# Shaping a nanobody against a loop-rich surface of YN1551_0030

A surface built largely of loops poses a mixed chemical problem. Its prolines and other nonpolar side chains offer patches to cover, but between them lie backbone groups and polar side chains that are costly to strip of water unless they receive new partners. The site considered here, on the UPF0284 protein YN1551_0030 from Saccharolobus islandicus, was of this kind.

Target sequence: MIKEYYGAETFILNKDFAYILVIGTTDVSLIPGLTIAGATPELTHFTPAADAEYVLLGKCKSINTIPVSPTGIPTPALLTRASLSFINPLKIVVNAGSRILPKIPYIDLQGEPGKDIRKQALSMEKVNNIMENSIKLGEELSNEYELIMIGESIPAGTTTAMATLLALGYDAMDKVSSASPDNPKELKRKVVEEALRNLPTDSLQRLAKVSDPVLLGVAGTSLGFKGKILLAGGTQMTAAAAIINEFDKNKLKDITIGTTKWIVEDKFADMLSLAKQVGVKVLASMLDLSISAYEGIRAYEKGYVKEGVGAGGSAIMALVRGVSNNTLVRKIDELYSELVGSNNLHI

Starting nanobody (VHH): QVQLVETGGGLVQPGGSLRLSCTASGFTFSDYAMNWVRQAPGKGLEWLSGISYSGGSTSYADSVKGRFTISRDNAKNTLYLQMNSLQPDDTAVYFCARETGYWSDTYKPFDYWGQGTQVTVSS

The two are predicted to dock like this:
Amino acid sequence: MIKEYYGAETFILNKDFAYILVIGTTDVSLIPGLTIAGATPELTHFTPAADAEYVLLGKCKSINTIPVSPTGIPTPALLTRASLSFINPLKIVVNAGSRILPKIPYIDLQGEPGKDIRKQALSMEKVNNIMENSIKLGEELSNEYELIMIGESIPAGTTTAMATLLALGYDAMDKVSSASPDNPKELKRKVVEEALRNLPTDSLQRLAKVSDPVLLGVAGTSLGFKGKILLAGGTQMTAAAAIINEFDKNKLKDITIGTTKWIVEDKFADMLSLAKQVGVKVLASMLDLSISAYEGIRAYEKGYVKEGVGAGGSAIMALVRGVSNNTLVRKIDELYSELVGSNNLHI
Amino acid sequence: QVQLVETGGGLVQPGGSLRLSCTASGFTFSDYAMNWVRQAPGKGLEWLSGISYSGGSTSYADSVKGRFTISRDNAKNTLYLQMNSLQPDDTAVYFCARETGYWSDTYKPFDYWGQGTQVTVSS
């Protein structure tokens, strides 16, 4: 049920851990393309708050709707909540720079929302705040834990991840994933090519220009933490690993990316090439959602969504503790039924 | 090349019915959730209905619930909208749209659209 790449091992994951969810927004999610849908891009700013609230509470407080697509495809936060329900780790929400703040307790890194990377994503002051405060968080967690899992929620985070990897010198063009089965590469390429014009020579200044607050928060927390780290995410976590490697070349030996099969098997991306270039180990959850009673859940098997909010890493943590695929899917279906059933009135 | 082509629009009297079709090509139709959206004269876009990739799940806007029925035939790569009890305020251009499938990780909820078909409800 778990595939191992580049020397990754599962036995270190049976320890107590804290789950760290780093949230933020980037104005890259607002960049217009051809749309006739009428949906406003600003609604994407609510996603990190809604995901964090759902993981912690099982409901959203920051949105008036449920975190489900028009045809019933749910946020990956539902998968994460289902998997973590069998473990019940300490869950910590970390605000790296979100335009919409969650209505739950969180640690604030004193960052800012990412601006358009075609101009300047973050000020150097805010980059320094995020890095300093996330490193301190990682150091503090080392007093209580030998293992942490770090997830992310940031709309358009794969575009900023591609820009970050390219800015650090990795061969990343067209290798990041998308929540869409077809991966809209041309828009991502145009945005990233413009962002990469006139890069500064200093690595931290490059990150200020083209990254996002979540990548920095994930990287800084990892740099400060003295134990083993599961970076729970998709191709965005290869960018986080690249930042970590830039500032501490010995740190990656303690780091593994935990992701989903839909990320590593994505023929329109190349997670394994990115991980190999960076030198980071990978574990992939082989969770089979085809047995779900709900088409919205089974849509993940068609390449929708693929990863987010720590879905792959949390499934891995449950699987190594002996939770079966059937048990995970029954819990996922239960949570899904509760989520979509809340919109029906019965007398 | 992804293509979506709507047909079946036209002029109909109030209380009448129409069936719209959308023929898809250039992608595996049965892998995608599909939707209908309309644009009335001088107004913005209004989402009407969605259907899951297999056809097993459907959803409707309150404005059309009970009057419109979405369906699909995956063997024919065709999406349908059966419209009953049509009223003058149903006059619009009707588009089929392919869903991107996730509410948060994409720039747009729909990535490909047809050219639209005109529906006019007039006495």
């Amino acid at each position: 049920m778990i595939k191992e790449y580049y020397g990754a091992e599962t036995f270190i994951l049976n320890k107590d851990f804290a789950y760290i969810l780093v949230i933020g927004t980037t104005d890259v999610s607002l960049i217009p393309g051809l749309t006739i849908a009428g949906a406003t891009p600003e609604l994407t700013h609510f996603t990190p708050a809604a995901d964090a609230e759902y993981v912690l509470l099982g409901k959203c407080k920051s949105i008036n709707t449920i975190p489900v697509s028009p045809t019933g495809i749910p946020t990956p936060a539902l998968l994460t909540r289902a998997s973590l329900s069998f473990i019940n780790p300490l869950k910590i929400v970390v605000n790296a720079g979100s335009r919409i703040l969650p209505k739950i307790p969180y640690i604030d890194l004193q960052g800012e929302p990412g601006k358009d990377i075609r101009k300047q994503a973050l000020s150097m002051e805010k980059v320094n705040n995020i890095m300093e405060n996330s490193i301190k968080l990682g150091e503090e967690l080392s007093n209580e834990y030998e293992l942490i899992m770090i997830g992310e929620s940031i709309p358009a985070g794969t575009t900023t991840a591609m820009a970050t990897l390219l800015a650090l010198g990795y061969d990343a063009m067209d290798k990041v994933s998308s929540a869409s089965p077809d991966n809209p590469k041309e828009l991502k390429r145009k945005v990233v090519e413009e962002a990469l014009r006139n890069l500064p020579t200093d690595s931290l200044q490059r990150l200020a220009k083209v990254s996002d607050p979540v990548l920095l928060g994930v990287a800084g927390t990892s740099l400060g933490f003295k134990g083993k780290i599961l970076l729970a995410g998709g191709t965005q976590m290869t960018a986080a690993a690249a930042i970590i490697n830039e500032f501490d070349k010995n740190k990656l030996k303690d780091i593994t990316i935990g992701t989903t099969k839909w990320i590593v098997e994505d023929k329109f991306a190349d997670m394994l090439s990115l991980a190999k270039q960076v030198g980071v180990k990978v574990l992939a959850s082989m969770l089979d959602l085809s047995i779900s009673a709900y088409e919205g859940i089974r849509a993940y098997e068609k390449g929708y969504v693929k990863e987010g909010v720590g879905a792959g890493g949390s499934a891995i943590m449950a699987l190594v503790r002996g939770v079966s695929n059937n048990t995970l899917v029954r819990k996922i279906d239960e949570l899904y039924s509760e989520l979509v059933g809340s919109n029906n009135l019965h007398i | 090349q992804v293509q979506l082509v709507e047909t079946g629009g036209g002029l109909v009297q109030p209380g009448g019915s129409l069936r719209l079709s959308c023929t898809a090509s250039g992608f595996t139709f049965s892998d995608y959730a599909m939707n209908w959206v309309r644009q009335a004269p001088g107004k913005g876009l209004e989402w009407l209905s969605g259907i899951s990739y297999s056809g097993g799940s459907t959803s409707y806007a309150d404005s059309v619930k009970g009057r419109f029925t979405i369906s699909r035939d995956n063997a024919k790569n065709t999406l349908y909208l059966q419209m009953n009890s049509l009223q003058p305020d149903d006059t619009a251009v009707y588009f089929c749209a392919r869903e991107t499938g996730y509410w948060s990780d994409t720039y747009k909820p729909f990535d490909y659209w047809g050219q639209g078909t005109q529906v006019t409800v007039s006495s």

All structures and changes in binding described below were predicted by computation, and none was observed experimentally. Residues are numbered sequentially along each chain, not by an antibody convention. Each mutant was made from, and compared with, the best design so far, called the template.

## The CDR3 loop

The first mutant, Thr100→Ser + Tyr102→Phe, was predicted to bind more tightly and became the template. The starting nanobody could not be placed reliably on the target. In the mutant, Ser100 formed a backbone-to-backbone hydrogen bond with target Ser180, and Phe102 lay against target Pro67, Val68, Ser69, Pro74, Thr75 and Val305. This largely nonpolar patch plausibly suited a phenyl ring, although neither substitution could be credited alone.

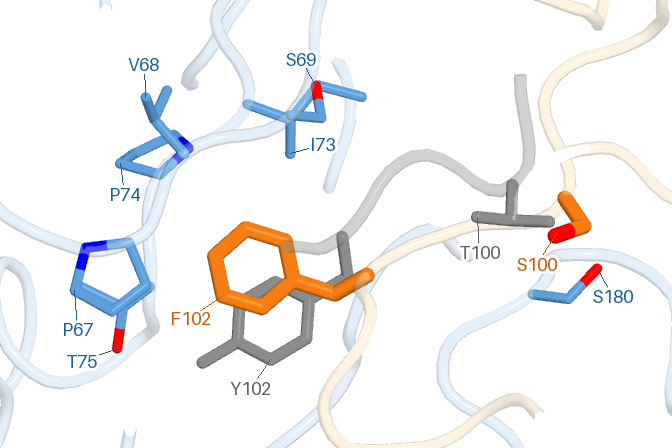
Thr100→Ser + Tyr102→Phe, with old side chains in gray, new ones in orange and target residues, including Pro67, Val68 and Ser180, in blue. Dashes in these pictures mark polar contacts in a single prediction; a bond that most other predictions lack is treated as absent in the text.

With Gly101→Asp + Phe102→Tyr, the modelled interface deteriorated. The template's Gly101 had only grazed target Ala179, Ser180 and Tyr304, yet the mutant had no dependable binding mode. There may have been little room for a carboxylate, or the ring's added hydroxyl may have been responsible.

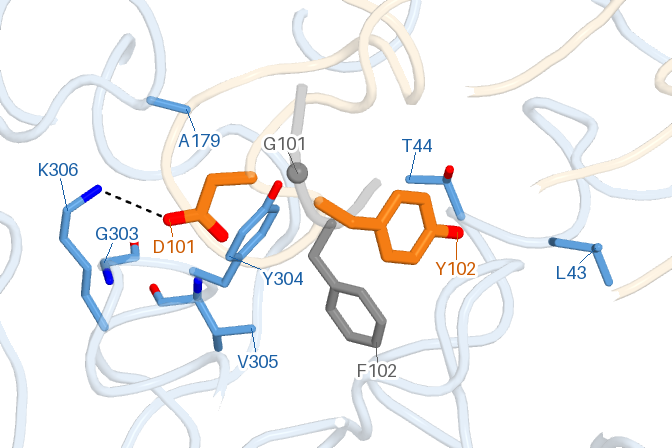
Gly101→Asp + Phe102→Tyr, shown with target Leu43, Thr44, Ala179 and Tyr304.

Gly101→Pro + Phe102→Tyr probably ranked lower, and the template was kept. Its placement was too uncertain for contacts to be assigned. Proline restricts a backbone that glycine leaves flexible, but its effect could not be separated from that of the tyrosine.

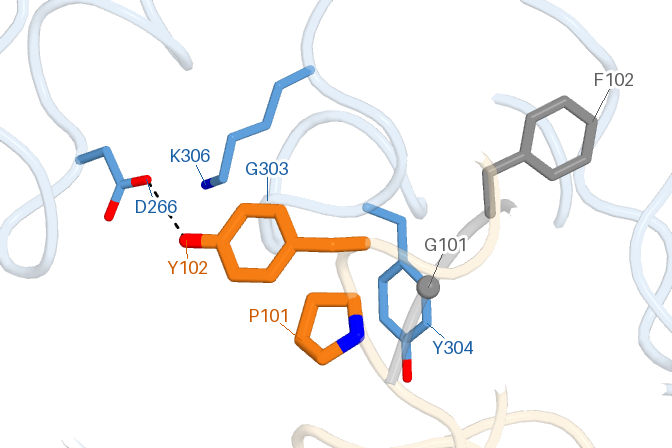
Gly101→Pro + Phe102→Tyr near target Asp266, Tyr304 and Lys306, with the old binder superimposed on the new pose.

Phe102→Tyr + Ser104→His left predicted binding essentially unchanged and was not adopted. Tyr102 covered much the same patch as phenylalanine. His104, like the serine, rested on target Pro155 and bonded to target Ala156 through the two backbones, an interaction that needs no particular side chain. The nanobody shifted, gaining contacts with target Ile36, Ala39 and His346 while losing others with Val28, Leu34 and Ser178. Tyrosine at binder position 102 was therefore tolerable in at least one setting.

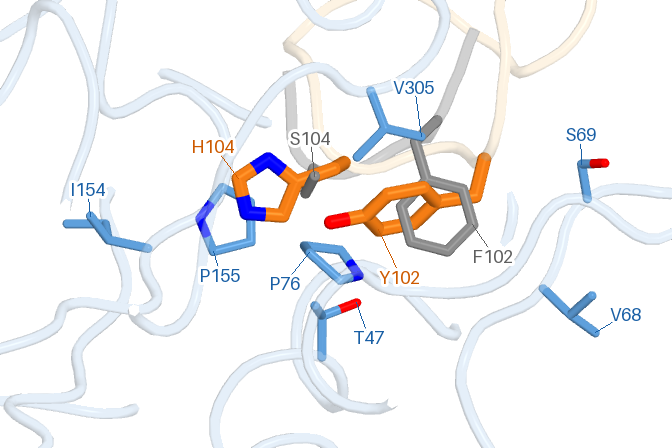
Phe102→Tyr + Ser104→His, shown with target Val68, Ser69, Pro76 and Pro155.

## CDR2 and its combinations with CDR3

Ser59→Tyr produced a large predicted gain and was carried forward. The serine had hydrogen-bonded to the backbone of target Pro70, whereas the tyrosine bonded to the backbone of target Thr71 and also packed against that residue. The benefit may have come from adding a ring's surface while still satisfying a backbone group. Elsewhere, binder Asp31 met target Lys302, binder Phe102 reached target Thr47, and binder Tyr107 exchanged target Val28 and Leu187 for Pro41.

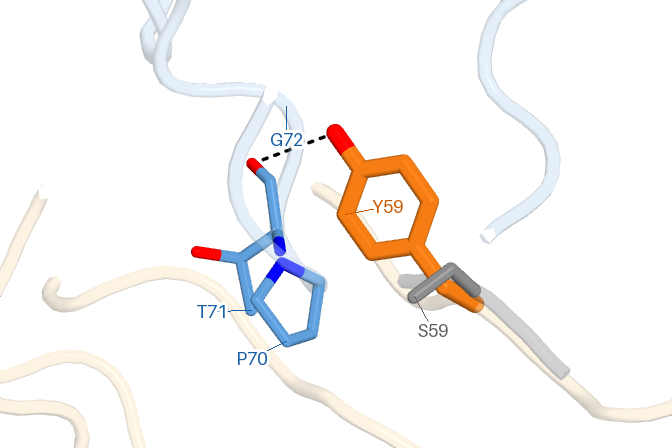
Ser59→Tyr beside target Pro70, Thr71 and Gly72.

The mutant Tyr59→Ser + Phe102→Tyr + Pro109→Tyr was predicted to bind more weakly. In a shifted pose, Ser59 returned to the backbone of target Pro70, and Tyr102 traded the nonpolar patch for hydrogen bonds to target Thr47 and the Leu43 backbone. Tyr109 lay on target Ser69 and Pro70, whereas the proline had merely brushed Leu34 and Ile36. Binder Leu45 also lost its backbone bond to target Ala37. The new contacts apparently did not repay those given up.

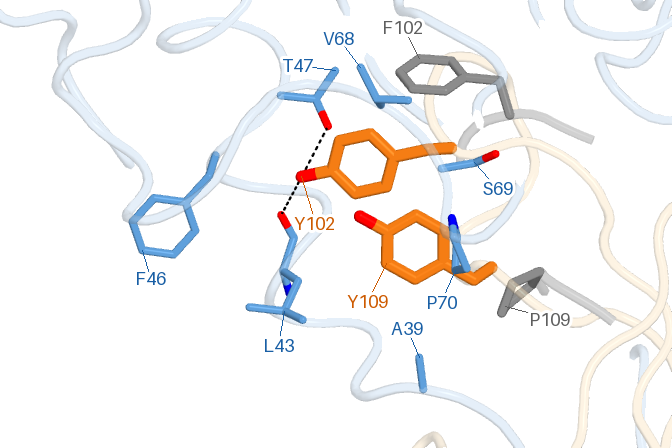
Phe102→Tyr and Pro109→Tyr, shown with target Leu43, Thr47, Ser69 and Pro70.

Tyr59→Ser + Phe102→Tyr + Ser104→Arg ranked far lower than the template. Arg104 itself looked well accommodated, keeping the backbone bond to target Ala156 and adding a salt bridge to Glu152, a bond to the Glu307 backbone and packing against Pro76 and Ala179. However, Ser59 scarcely reached the target, Tyr102 moved away to target Ile36, and binder Leu45 again lost its backbone bond. An attractive ion pair was thus a poor guide to the interface as a whole.

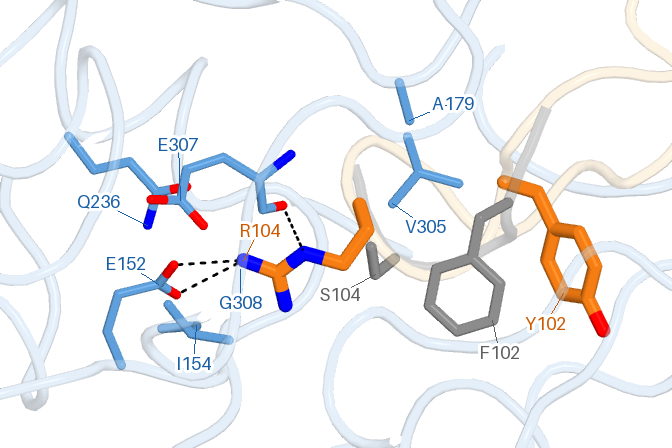
Ser104→Arg and Phe102→Tyr, shown with target Glu152, Ala179, Val305 and Glu307.

Tyr59→Ser + Phe102→Tyr + Tyr107→Arg brought a large predicted loss, and no reliable complex emerged. In the template, Tyr107 had hydrogen-bonded to the backbones of target Ala39 and Thr40 and rested against Thr40, Pro41 and Thr44. A flexible, charged arginine might reproduce this poorly, but the mutant had also lost the favorable Tyr59.

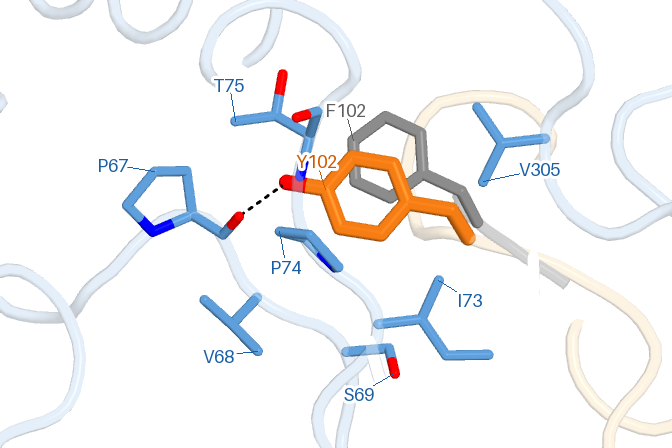
The Phe102→Tyr substitution of this mutant, with target Pro67, Val68, Ser69 and Val305.

For Tyr59→Ser + Phe102→Tyr + Tyr107→Phe, the modelled interface deteriorated sharply, leaving the nanobody without a credible placement. Phenylalanine kept the ring at position 107 but lacked the hydroxyl that can bond to target backbone. Because this mutant shared two substitutions with the preceding one, neither established how much Tyr107 itself mattered.

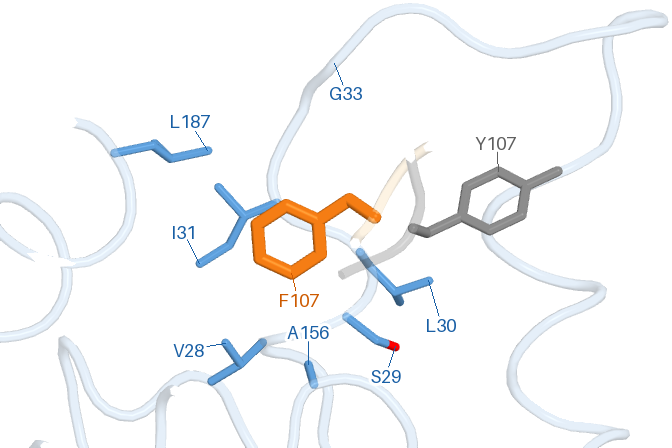
Tyr107→Phe, shown with target Val28, Leu30, Ala156 and Leu187.

## CDR1 and the aromatic contacts of the other loops

Tyr32→Phe improved the modelled interface and entered the template. The tyrosine had touched target Pro181 and hydrogen-bonded to Asp182, while the phenylalanine packed against both. Binder Leu45 lost contact with target Leu34, as did binder Phe102 with target Thr47, so the contacts did not readily explain the gain. The hydroxyl may have been dispensable because target Asp182 had another partner in binder Arg98.

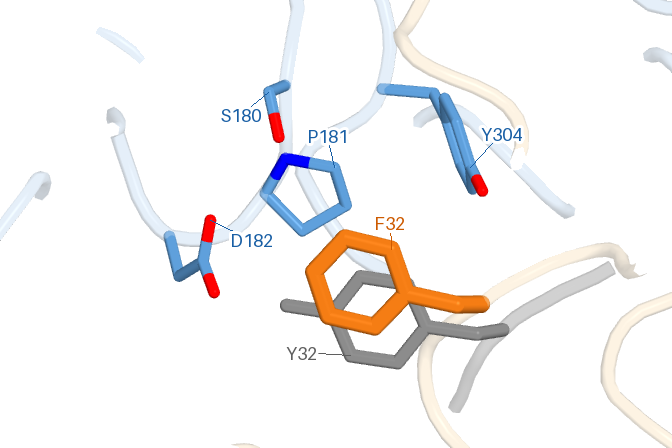
Tyr32→Phe beside target Ser180, Pro181, Asp182 and Tyr304.

Tyr53→Asp + Phe102→Thr + Trp103→Ile was predicted to bind far more weakly. Tyr53 had lain against target Ala299 and Lys302, and both Phe102 and Trp103 had covered target Pro67 and Val68. Without these rings no trustworthy pose remained, which suggested that their broad surfaces mattered collectively.

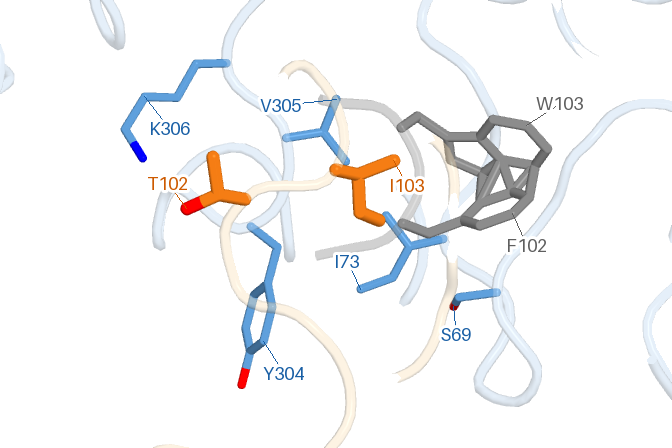
Phe102→Thr and Trp103→Ile near target Ser69, Ile73 and Val305, with the old binder overlaid on the new pose.

Phe32→Tyr + Phe102→Tyr ranked lower. Tyr32 regained hydrogen bonding to target Asp182, while Tyr102 left target Pro67, Val68 and Ser69 for Pro41 and Leu43. Binder Asp105 also lost its bond to target Thr158. Reversing the earlier gain at position 32 could have accounted for the loss, so the share of Tyr102 remained unclear.

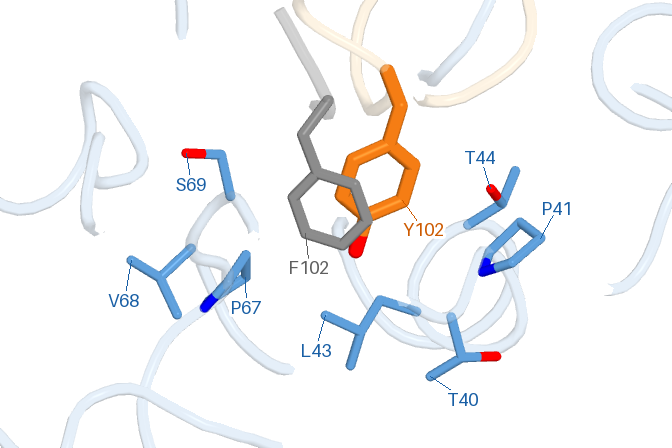
Phe102→Tyr, shown with target Pro41, Leu43, Pro67 and Val68.

The combination Phe32→Tyr + Tyr59→Ser + Phe102→Arg gave a large predicted loss and could not be positioned with confidence. It undid two individually favorable substitutions and put a charge in place of the ring that had covered target Pro67, Val68 and Ser69. Any of these changes could have contributed.

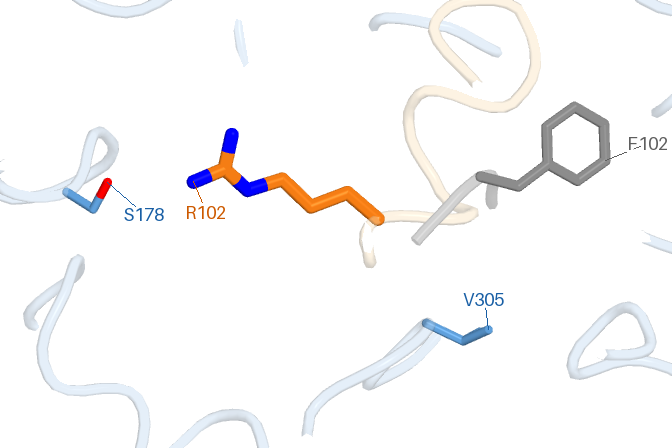
Phe102→Arg near target Ser178 and Val305, with the old binder superimposed on the new pose.

Phe102→Trp was about neutral for predicted binding, and the template stood. The indole lay against target Ala39 and Pro70 instead of the phenylalanine's patch. Binder Glu99 and Tyr107 gained bonds to the backbones of target Thr71 and Leu30, respectively, while binder Asp105 lost its bond to target Thr158. These changes appeared to offset one another.

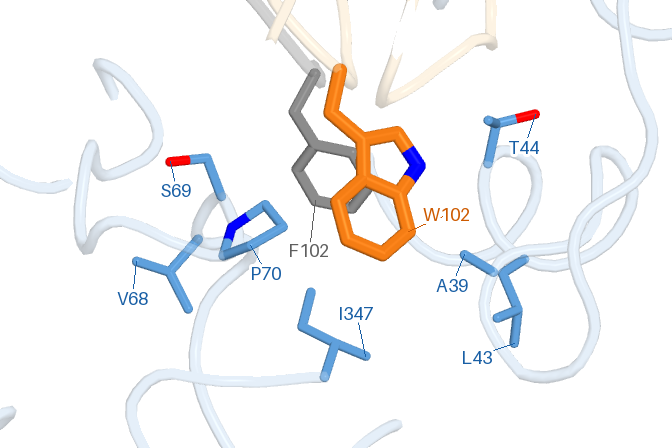
Phe102→Trp, shown with target Ala39, Val68, Ser69 and Pro70.

## The interface as a whole

The best design carried Tyr32→Phe + Ser59→Tyr + Thr100→Ser + Tyr102→Phe. It ranked far higher than the starting nanobody, and its interface was predicted with moderate confidence.

Final sequence: QVQLVETGGGLVQPGGSLRLSCTASGFTFSDFAMNWVRQAPGKGLEWLSGISYSGGSTYYADSVKGRFTISRDNAKNTLYLQMNSLQPDDTAVYFCARESGFWSDTYKPFDYWGQGTQVTVSS

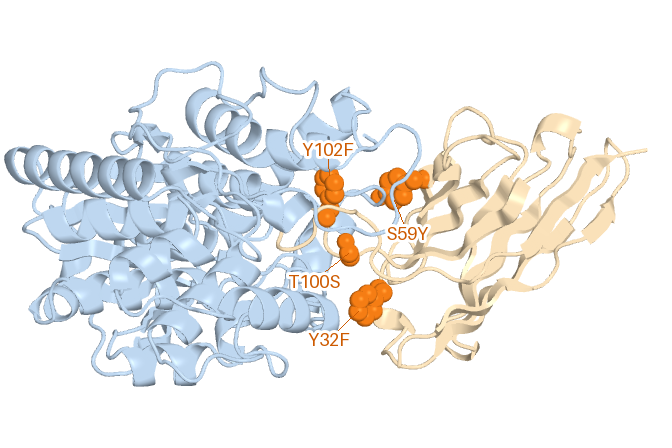
The final complex, with the target in pale blue, the binder in pale orange and the side chains that differ from the start as orange spheres.

The predictions favored aromatic rings on the target's proline-bearing loops, with a hydroxyl helping only in certain places. The clearest preferences, each isolated by a single substitution, were tyrosine at binder position 59, which both packed against and bonded to target Thr71, and phenylalanine at position 32, over target Pro181 and Asp182. Position 102 was well served by phenylalanine against target Pro67, Val68 and Ser69. Tryptophan did about as well there, whereas tyrosine held level only alongside His104.

Polar contacts supported these rings in the model. Binder Ser100 and Ser104 paired with the backbones of target Ser180 and Ala156, and the CDR2 serines bonded to target Glu295. Binder Asp31, Arg98 and Asp105 formed salt bridges with target Lys302, Asp182 and Lys188, respectively, although these were never varied. On the weaker evidence of combined substitutions, the predictions also favored keeping binder Gly101 and the rings of Tyr53, Trp103 and Tyr107. They argued against small or charged residues at position 102, and against giving up aromatic packing in exchange for extra hydrogen bonds or a salt bridge.